# An antibody Fv against a bacterial SseB N-terminal domain

The binder covers a face of β-strands and the neighbouring loops on a bacterial SseB N-terminal domain-containing protein. The heavy chain lies across aromatic and charged side chains on the strands, while the light chain mainly meets a hairpin turn and a nearby loop. All structures and effects described here come from computation and remain unverified predictions.

Target sequence: MAAFIKQANTYFVALYPQSGGSGRINFYCADDYRLYVIFTEDAASSTNTFNAGTKTGVAYADIVHFPYYIDLARNEKPVNVTFNPDATPPRFVIHSNEPIGEGEM

Starting Fv: VH: EVQLQESGPGLVKPSETLSLTCTVSGFSLNEYDVSWVRQPPGKGLEWLGVMLPTGSAIYNSVFKSRLTISKDNSKNQVSLKLSSVTAADTAVYYCARLLEYDLVLGYWGQGTLVTVSS VL: DIVLTQSPDSLAVSLGERATINCRASESLYDYGDNYLHWFQQKPGQPPKLLIYRASNRQSGIPDRFSGSGSRTDFTLTISSLQAEDVAVYYCHQTYTWEQTFGGGTKVEIK

Co-folded model of the target and the binder:
């Protein structure tokens, strides 16, 4: 499956202090795609996955980077997610659009 | 701690609408999917549908013409309505939440028996 | 619909012996790094309890005697040394699609 982009329409943020300082950001995207970003202290020990049947991606990130993800989600309009299921492991990029491209053909 | 609790009438007359509520605590309905699963007495498990954090629902195709799942975030509740019930709809009804991600059902309510009888 | 076929329908095993339960899916449950097949235990009057998720990952609090294996269409739940408290019905469950399905169940009893 070739890489593709879906605009994130909404997102959910949770920070779990009692779970050893972990967190989660769910990006809910166009066409019912979604990306769950799981933040832990040991993100490198986990592998990204993508389920094409439920259009659900799971990525892992170090909890120390949590504020950067929040900053991007809160300040960029629109936020986009590039899904690359054929990468090994699956790869996802959370990114902005170019300002000139926003609302233009 | 994560908890789910089903509630509703235990007896429903044929042709009427079965209505159940799942009250959740320890998590947000904007964070996790919540599914409804039923089990007829002495039989296996049947998945009915799921309420997504976005407010959309996805239904088992066998039931979708009779089934409505909705939520109220402010009350921490997910509701199930199944119209035009028959004796075949007699079952224990469960609500369940995902473990961490995807649809794997890690947390279950205790279930509530609904009997369809005259 | 993805059909999950469990075998056997019932199984009698002596205490301390190995119990093996199979689940076959009508389509591959593997996608982009994972298998979306899970195992549940259900005792009378109780809700299902998650044992194994994504084919081989043991849920927290589940004893080491439970293990899962397999990939794509063929999956196995193994109880390496059956205990009295393991008498239950076991279900496989797939979440590869939105329209989830369960296997028909395998009843495990003490011989």

Numbering is sequential along each chain. Each step is compared with the working design, the best one so far.

## Around the target's hairpin turn

In this binder, step 1's heavy-chain E31->S and L103->D with light-chain Y32->H are predicted to reduce binding greatly. Originally, heavy-chain E31 lies against target F12 and hydrogen-bonds to Y16, heavy-chain L103 touches target T54, and light-chain Y32 rests on target F50 and P85. The variant has no reliable placement on the target, so neither its contacts nor each mutation's share can be judged. It is discarded.

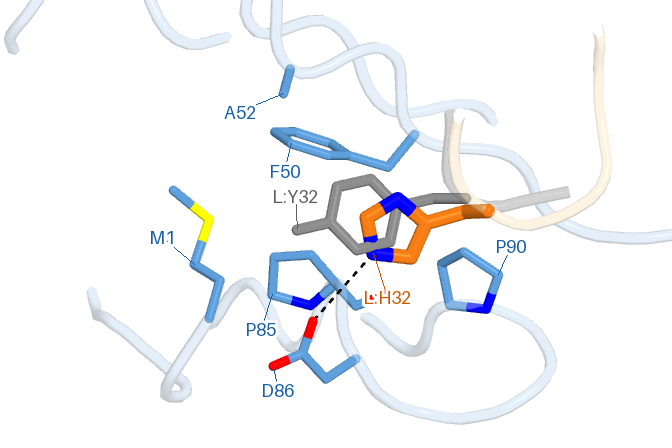
Light-chain Y32->H near target F50, A52, P85 and D86, with the old side chain gray, the new one orange and target residues blue. Dashes in these pictures mark polar contacts in a single prediction; a bond that most other predictions lack is treated as absent in the text.

Step 2 changes light-chain Y96->H, in CDR-L3, and the predicted hold on the target is tighter. Both side chains only graze target N51, G53 and T54. Elsewhere, light-chain D31 gains contact with target A52, and light-chain Y32 with target D86. The smaller ring may act indirectly, by letting CDR-L1 settle. H96 joins the working design.

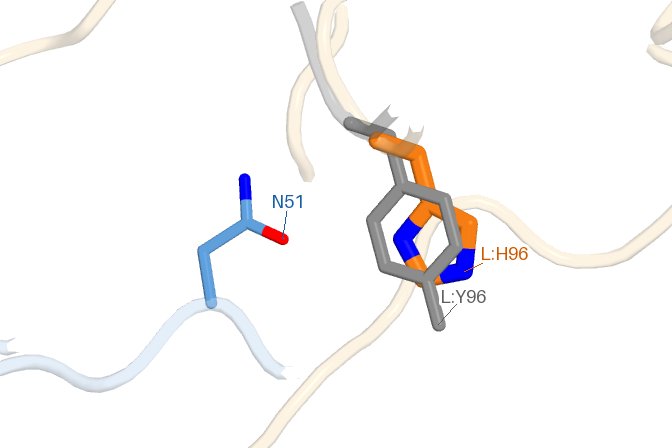
Light-chain Y96->H beside target N51.

Step 3 examines heavy-chain S56->K with light-chain D31->S, and modelled binding is enhanced. In CDR-H2, S56 has no lasting contact, whereas lysine forms a salt bridge with target D32. In CDR-L1, D31 hydrogen-bonds to the backbone of target A52, and serine bonds to that of F50 as well. A small hydroxyl that can both donate and accept hydrogen bonds plausibly suits exposed backbone. Either mutation could explain the gain, and both are kept.

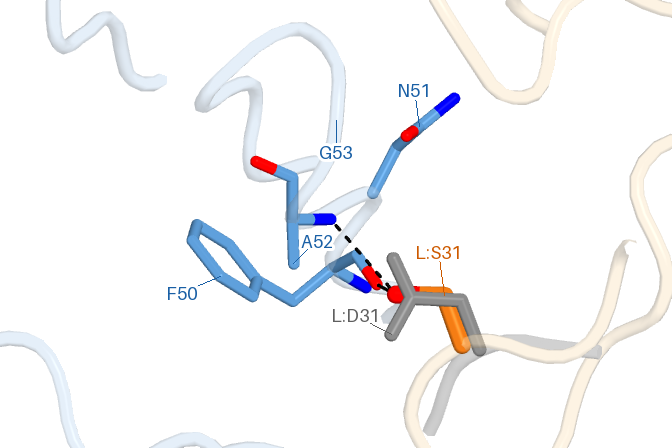
Light-chain D31->S beside target F50, N51, A52 and G53.

With heavy-chain L52->F and L103->V and light-chain Y32->N installed in step 4, the Fv is expected to be a roughly equivalent binder. Heavy-chain position 52 hardly reaches target R34 either way. Heavy-chain L103, by now against target Y36, T56 and V58, keeps only T56 as valine. Light-chain N32 retains target F50 and P85 and hydrogen-bonds to the P85 backbone, but gives up M1, A52 and D86. These losses do not explain the level result, and the working design stands.

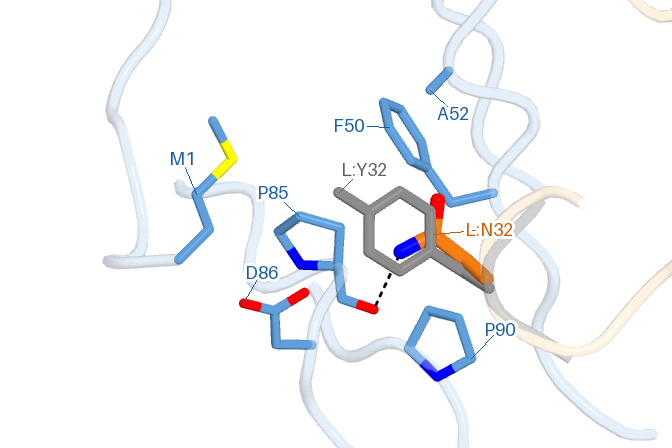
Light-chain Y32->N among target M1, F50, A52, P85 and D86.

When step 5 introduces heavy-chain S28->D and L52->Y with light-chain Y36->F, the predicted complex is weaker. Heavy-chain position 28 still touches target F12, and Y52 now leans on target R34. Light-chain F36 keeps target N51 and adds F50. More contact evidently need not mean a better design. A charge beside the F12 ring or crowding near R34 could be costly, but neither is isolated. All are dropped.

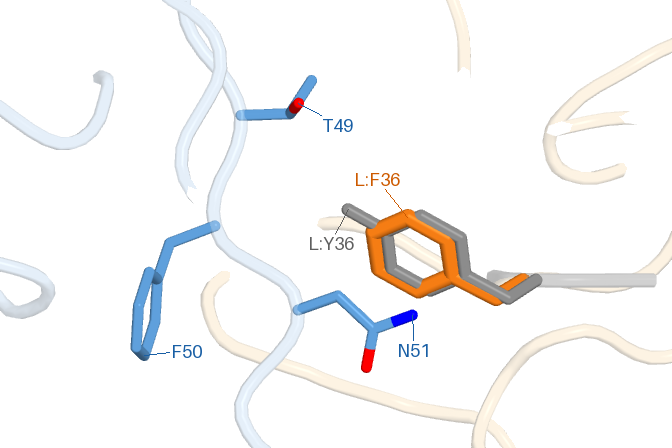
Light-chain Y36->F beside target T49, F50 and N51.

## Heavy-chain loops and their light-chain neighbours

Heavy-chain E100->L with light-chain D34->N, in step 6, likely leaves complex formation about unchanged. E100, in CDR-H3, bonds to target R24 through its backbone, while leucine makes no persistent contact. Light-chain position 34 only brushes target T49 in either form. Neither acidic side chain seems essential, and neither mutation is retained.

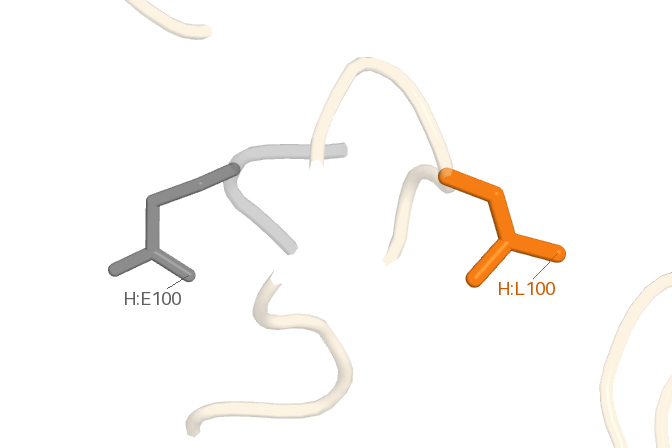
Heavy-chain E100->L, with the old binder laid onto the new pose and no target residue near enough to draw.

In step 7, heavy-chain E31->A with light-chain Y36->K is predicted to reduce binding sharply. A31 keeps contact with target F12 and its backbone bond to target N26, but loses the glutamate's hydrogen bond to target Y16 and contact with R24. Light-chain K36 still meets target N51, though with a flexible, charged chain in place of a ring. Shortening E31 also featured in step 1, which makes it a suspect without proving it the cause. The pair is discarded.

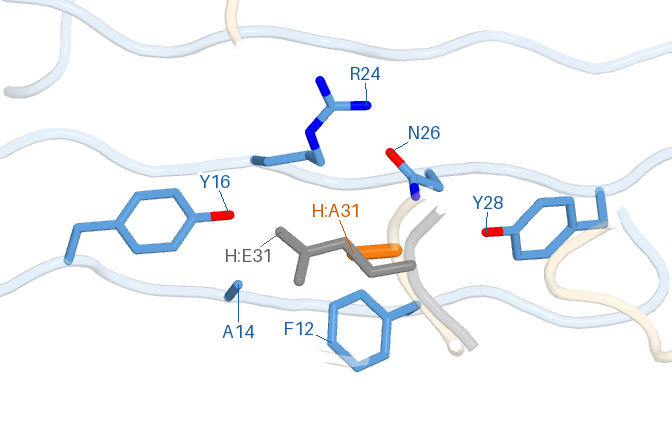
Heavy-chain E31->A facing target F12, Y16, R24 and N26.

Step 8 changes light-chain Y32->N alone, and the computed hold is looser. Tyrosine spans target F50, A52, P85 and D86 and hydrogen-bonds to the M1 backbone. As in step 4, asparagine keeps only F50 and P85, with a bond to the P85 backbone. The broad ring probably fills the space between these loops better than a short amide. Y32 stays.

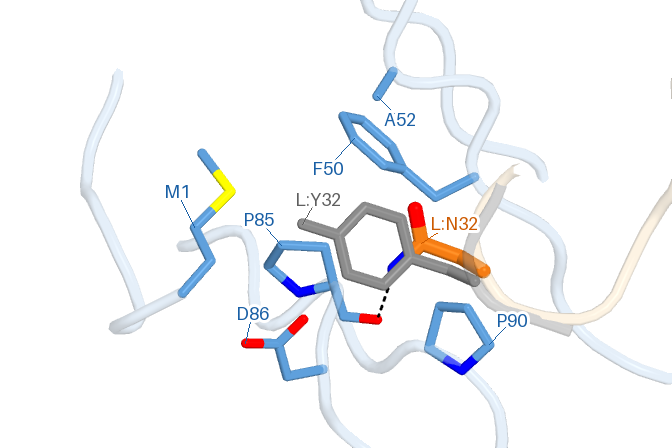
Light-chain Y32->N with target M1, F50, A52, P85 and D86.

Step 9 examines heavy-chain L52->F alone, and predicted binding is diminished. Both residues scarcely meet target R34, and light-chain W98 even gains a hydrogen bond to the backbone of target T54, so the contacts do not explain the loss. L52 stays. Since this mutation and light-chain Y32->N each do harm separately, heavy-chain L103->V may have offset them in step 4, or their effects may simply not add up.

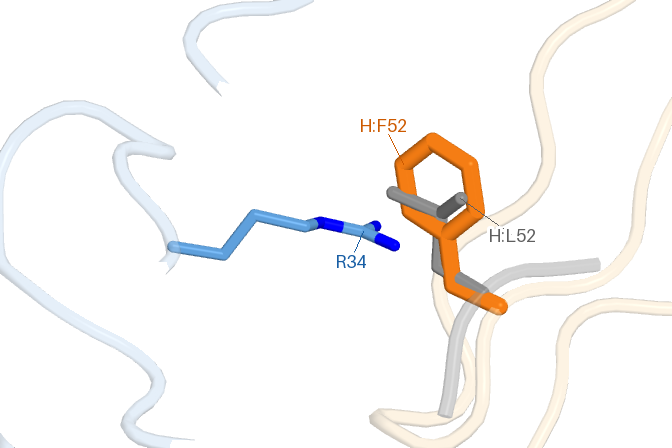
Heavy-chain L52->F near target R34.

With heavy-chain T54->I and light-chain S31->Y and T95->Q installed in step 10, the Fv is expected to be a far inferior binder. Heavy-chain I54 still rests on target Y28, and light-chain Q95 keeps the backbone bond to target N51. Light-chain Y31 lies against target F50 and A52 without serine's hydrogen bonds, and its neighbour Y32 loses contact with both. The new ring may displace the old one, a cost that fresh hydrogen bonds elsewhere apparently fail to repay. The other mutations could contribute too, and none is kept.

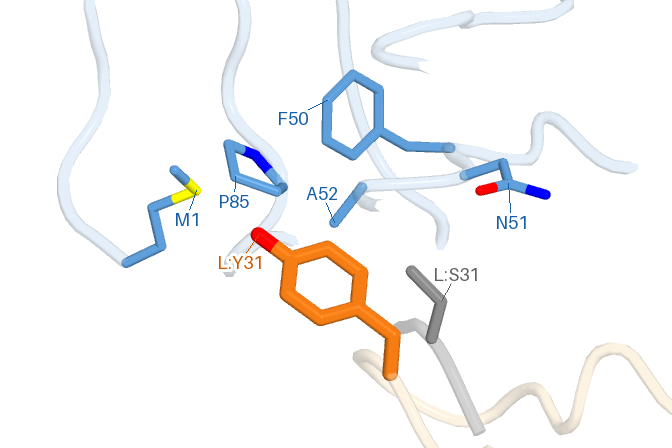
Light-chain S31->Y near target F50, N51, A52 and P85.

## Along the target's strands

When step 11 introduces heavy-chain Y101->Q, the modelled complex is little different. This CDR-H3 tyrosine touches target I38 and bonds through its backbone to target Y60. Glutamine preserves the bond and lies against Y60 instead of I38. The ring therefore seems dispensable, but the working design keeps it.

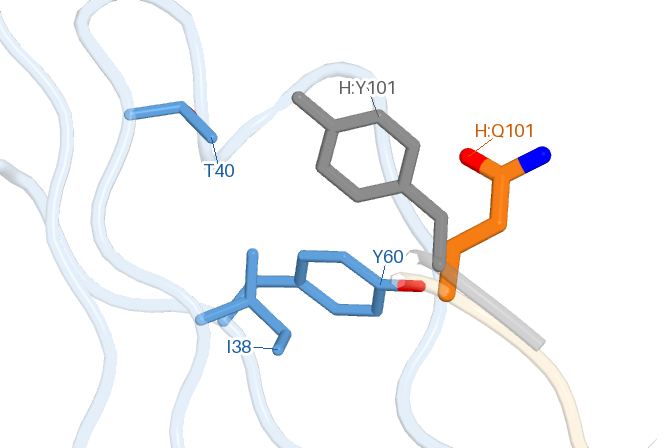
Heavy-chain Y101->Q near target I38, T40 and Y60.

Heavy-chain D33->N, in step 12, likely disfavors complex formation strongly. D33, in CDR-H1, forms a salt bridge with target R34, and the variant cannot be placed on the target with confidence. Asparagine has nearly the same shape as aspartate but no charge, which points to the charge pair as an anchor. D33 stays.

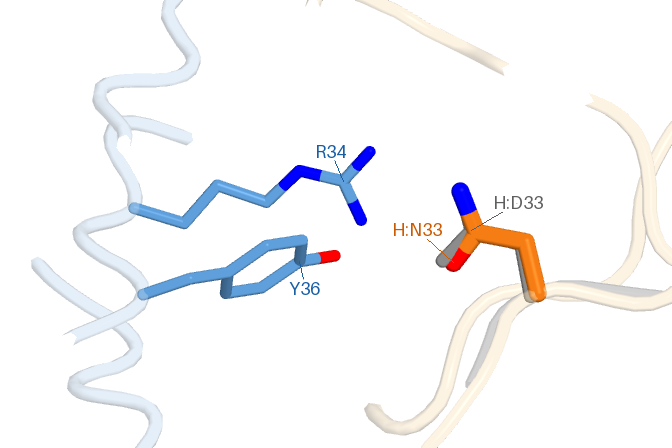
Heavy-chain D33->N near target R34 and Y36, with the variant laid onto the earlier design's pose.

In step 13, heavy-chain D33->L with light-chain S31->I is predicted to reduce binding greatly. These nonpolar side chains can supply neither the salt bridge to target R34 nor serine's hydrogen bonds to the backbone of target F50 and A52. Again no trustworthy pose emerges. Given step 12, losing D33 could suffice, so little is learned about I31. Both are dropped.

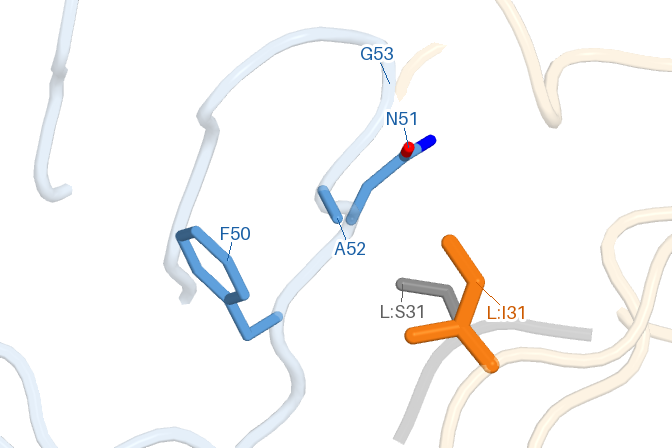
Light-chain S31->I near target F50, N51, A52 and G53, with the variant laid onto the earlier design's pose.

Step 14 changes light-chain W98->Q, and the predicted hold is about the same. Tryptophan touches target R34 and T54, and glutamine only T54. In the heavy chain, Y101 trades target I38 and Y60 for Y36 and T56, while E100 loses its bond to target R24. The interface seems able to absorb this rearrangement, but gains nothing from it, and W98 remains.

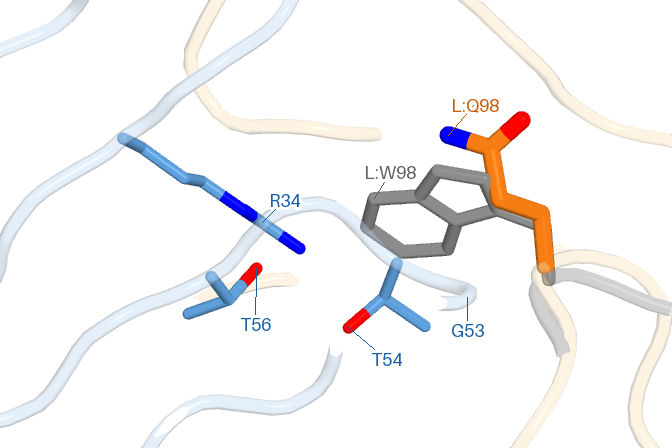
Light-chain W98->Q beside target R34, G53, T54 and T56.

Step 15 examines heavy-chain Y32->F and L103->T with light-chain D34->S, and computed binding is enhanced. Heavy-chain F32 stays against target R24 without tyrosine's hydrogen bond. Heavy-chain T103 keeps target T56 but releases Y36 and V58, and light-chain S34 remains barely within reach of target T49. Contacts are lost, so they do not explain the gain. Threonine is small and β-branched like the valine of step 4, hinting that this shape suits position 103, though no variant isolates it. All three are kept.

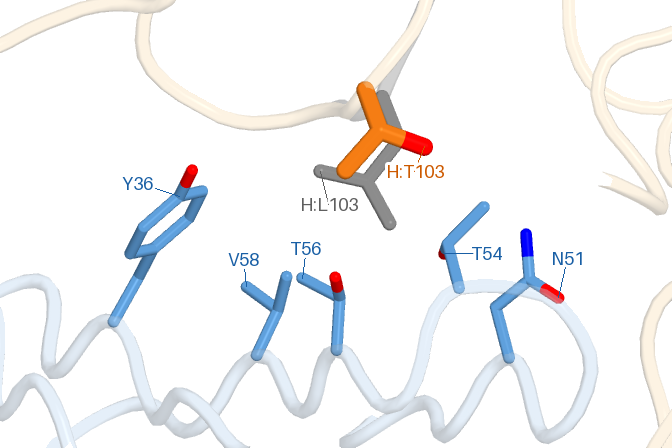
Heavy-chain L103->T near target Y36, N51, T54, T56 and V58.

## The whole interface

The best design carries heavy-chain Y32->F, S56->K and L103->T and light-chain D31->S, D34->S and Y96->H. Its interface is modelled with confidence, and it is predicted to bind far better than the starting Fv.

Final Fv: VH: EVQLQESGPGLVKPSETLSLTCTVSGFSLNEFDVSWVRQPPGKGLEWLGVMLPTGKAIYNSVFKSRLTISKDNSKNQVSLKLSSVTAADTAVYYCARLLEYDTVLGYWGQGTLVTVSS VL: DIVLTQSPDSLAVSLGERATINCRASESLYSYGSNYLHWFQQKPGQPPKLLIYRASNRQSGIPDRFSGSGSRTDFTLTISSLQAEDVAVYYCHQTHTWEQTFGGGTKVEIK

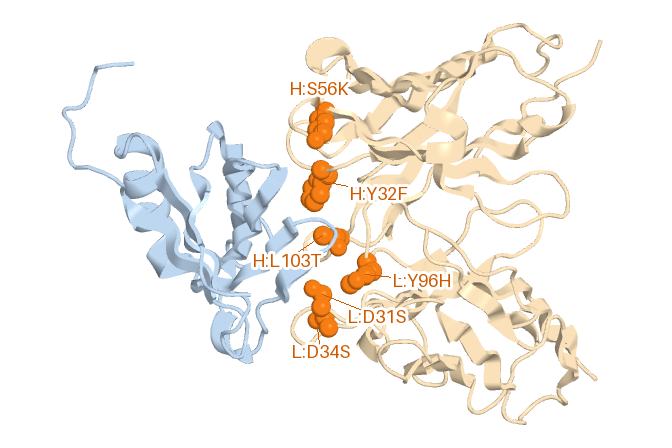
The final complex, with the target pale blue, the binder pale orange and side chains that differ from the start as orange spheres.

The predictions most clearly favor an aspartate at heavy-chain 33 opposite target R34. They also favor a tyrosine at light-chain 32 between target F50 and P85, and histidine over tyrosine at light-chain 96.

Evidence from combined mutations is less direct. It supports a glutamate at heavy-chain 31 reaching target Y16, a lysine at heavy-chain 56 facing target D32, and a serine at light-chain 31 against the hairpin backbone. It is also consistent with aromatic rings at heavy-chain 32, against target R24, and at light-chain 36, against target N51, and with a small branched residue at heavy-chain 103.

Heavy-chain 100 and 101 and light-chain 34 and 98 appear more tolerant. The predictions argue against neutralizing heavy-chain D33, shrinking light-chain Y32 or putting a ring at heavy-chain 52, and, more tentatively, against shortening heavy-chain E31 or adding bulk at light-chain 31.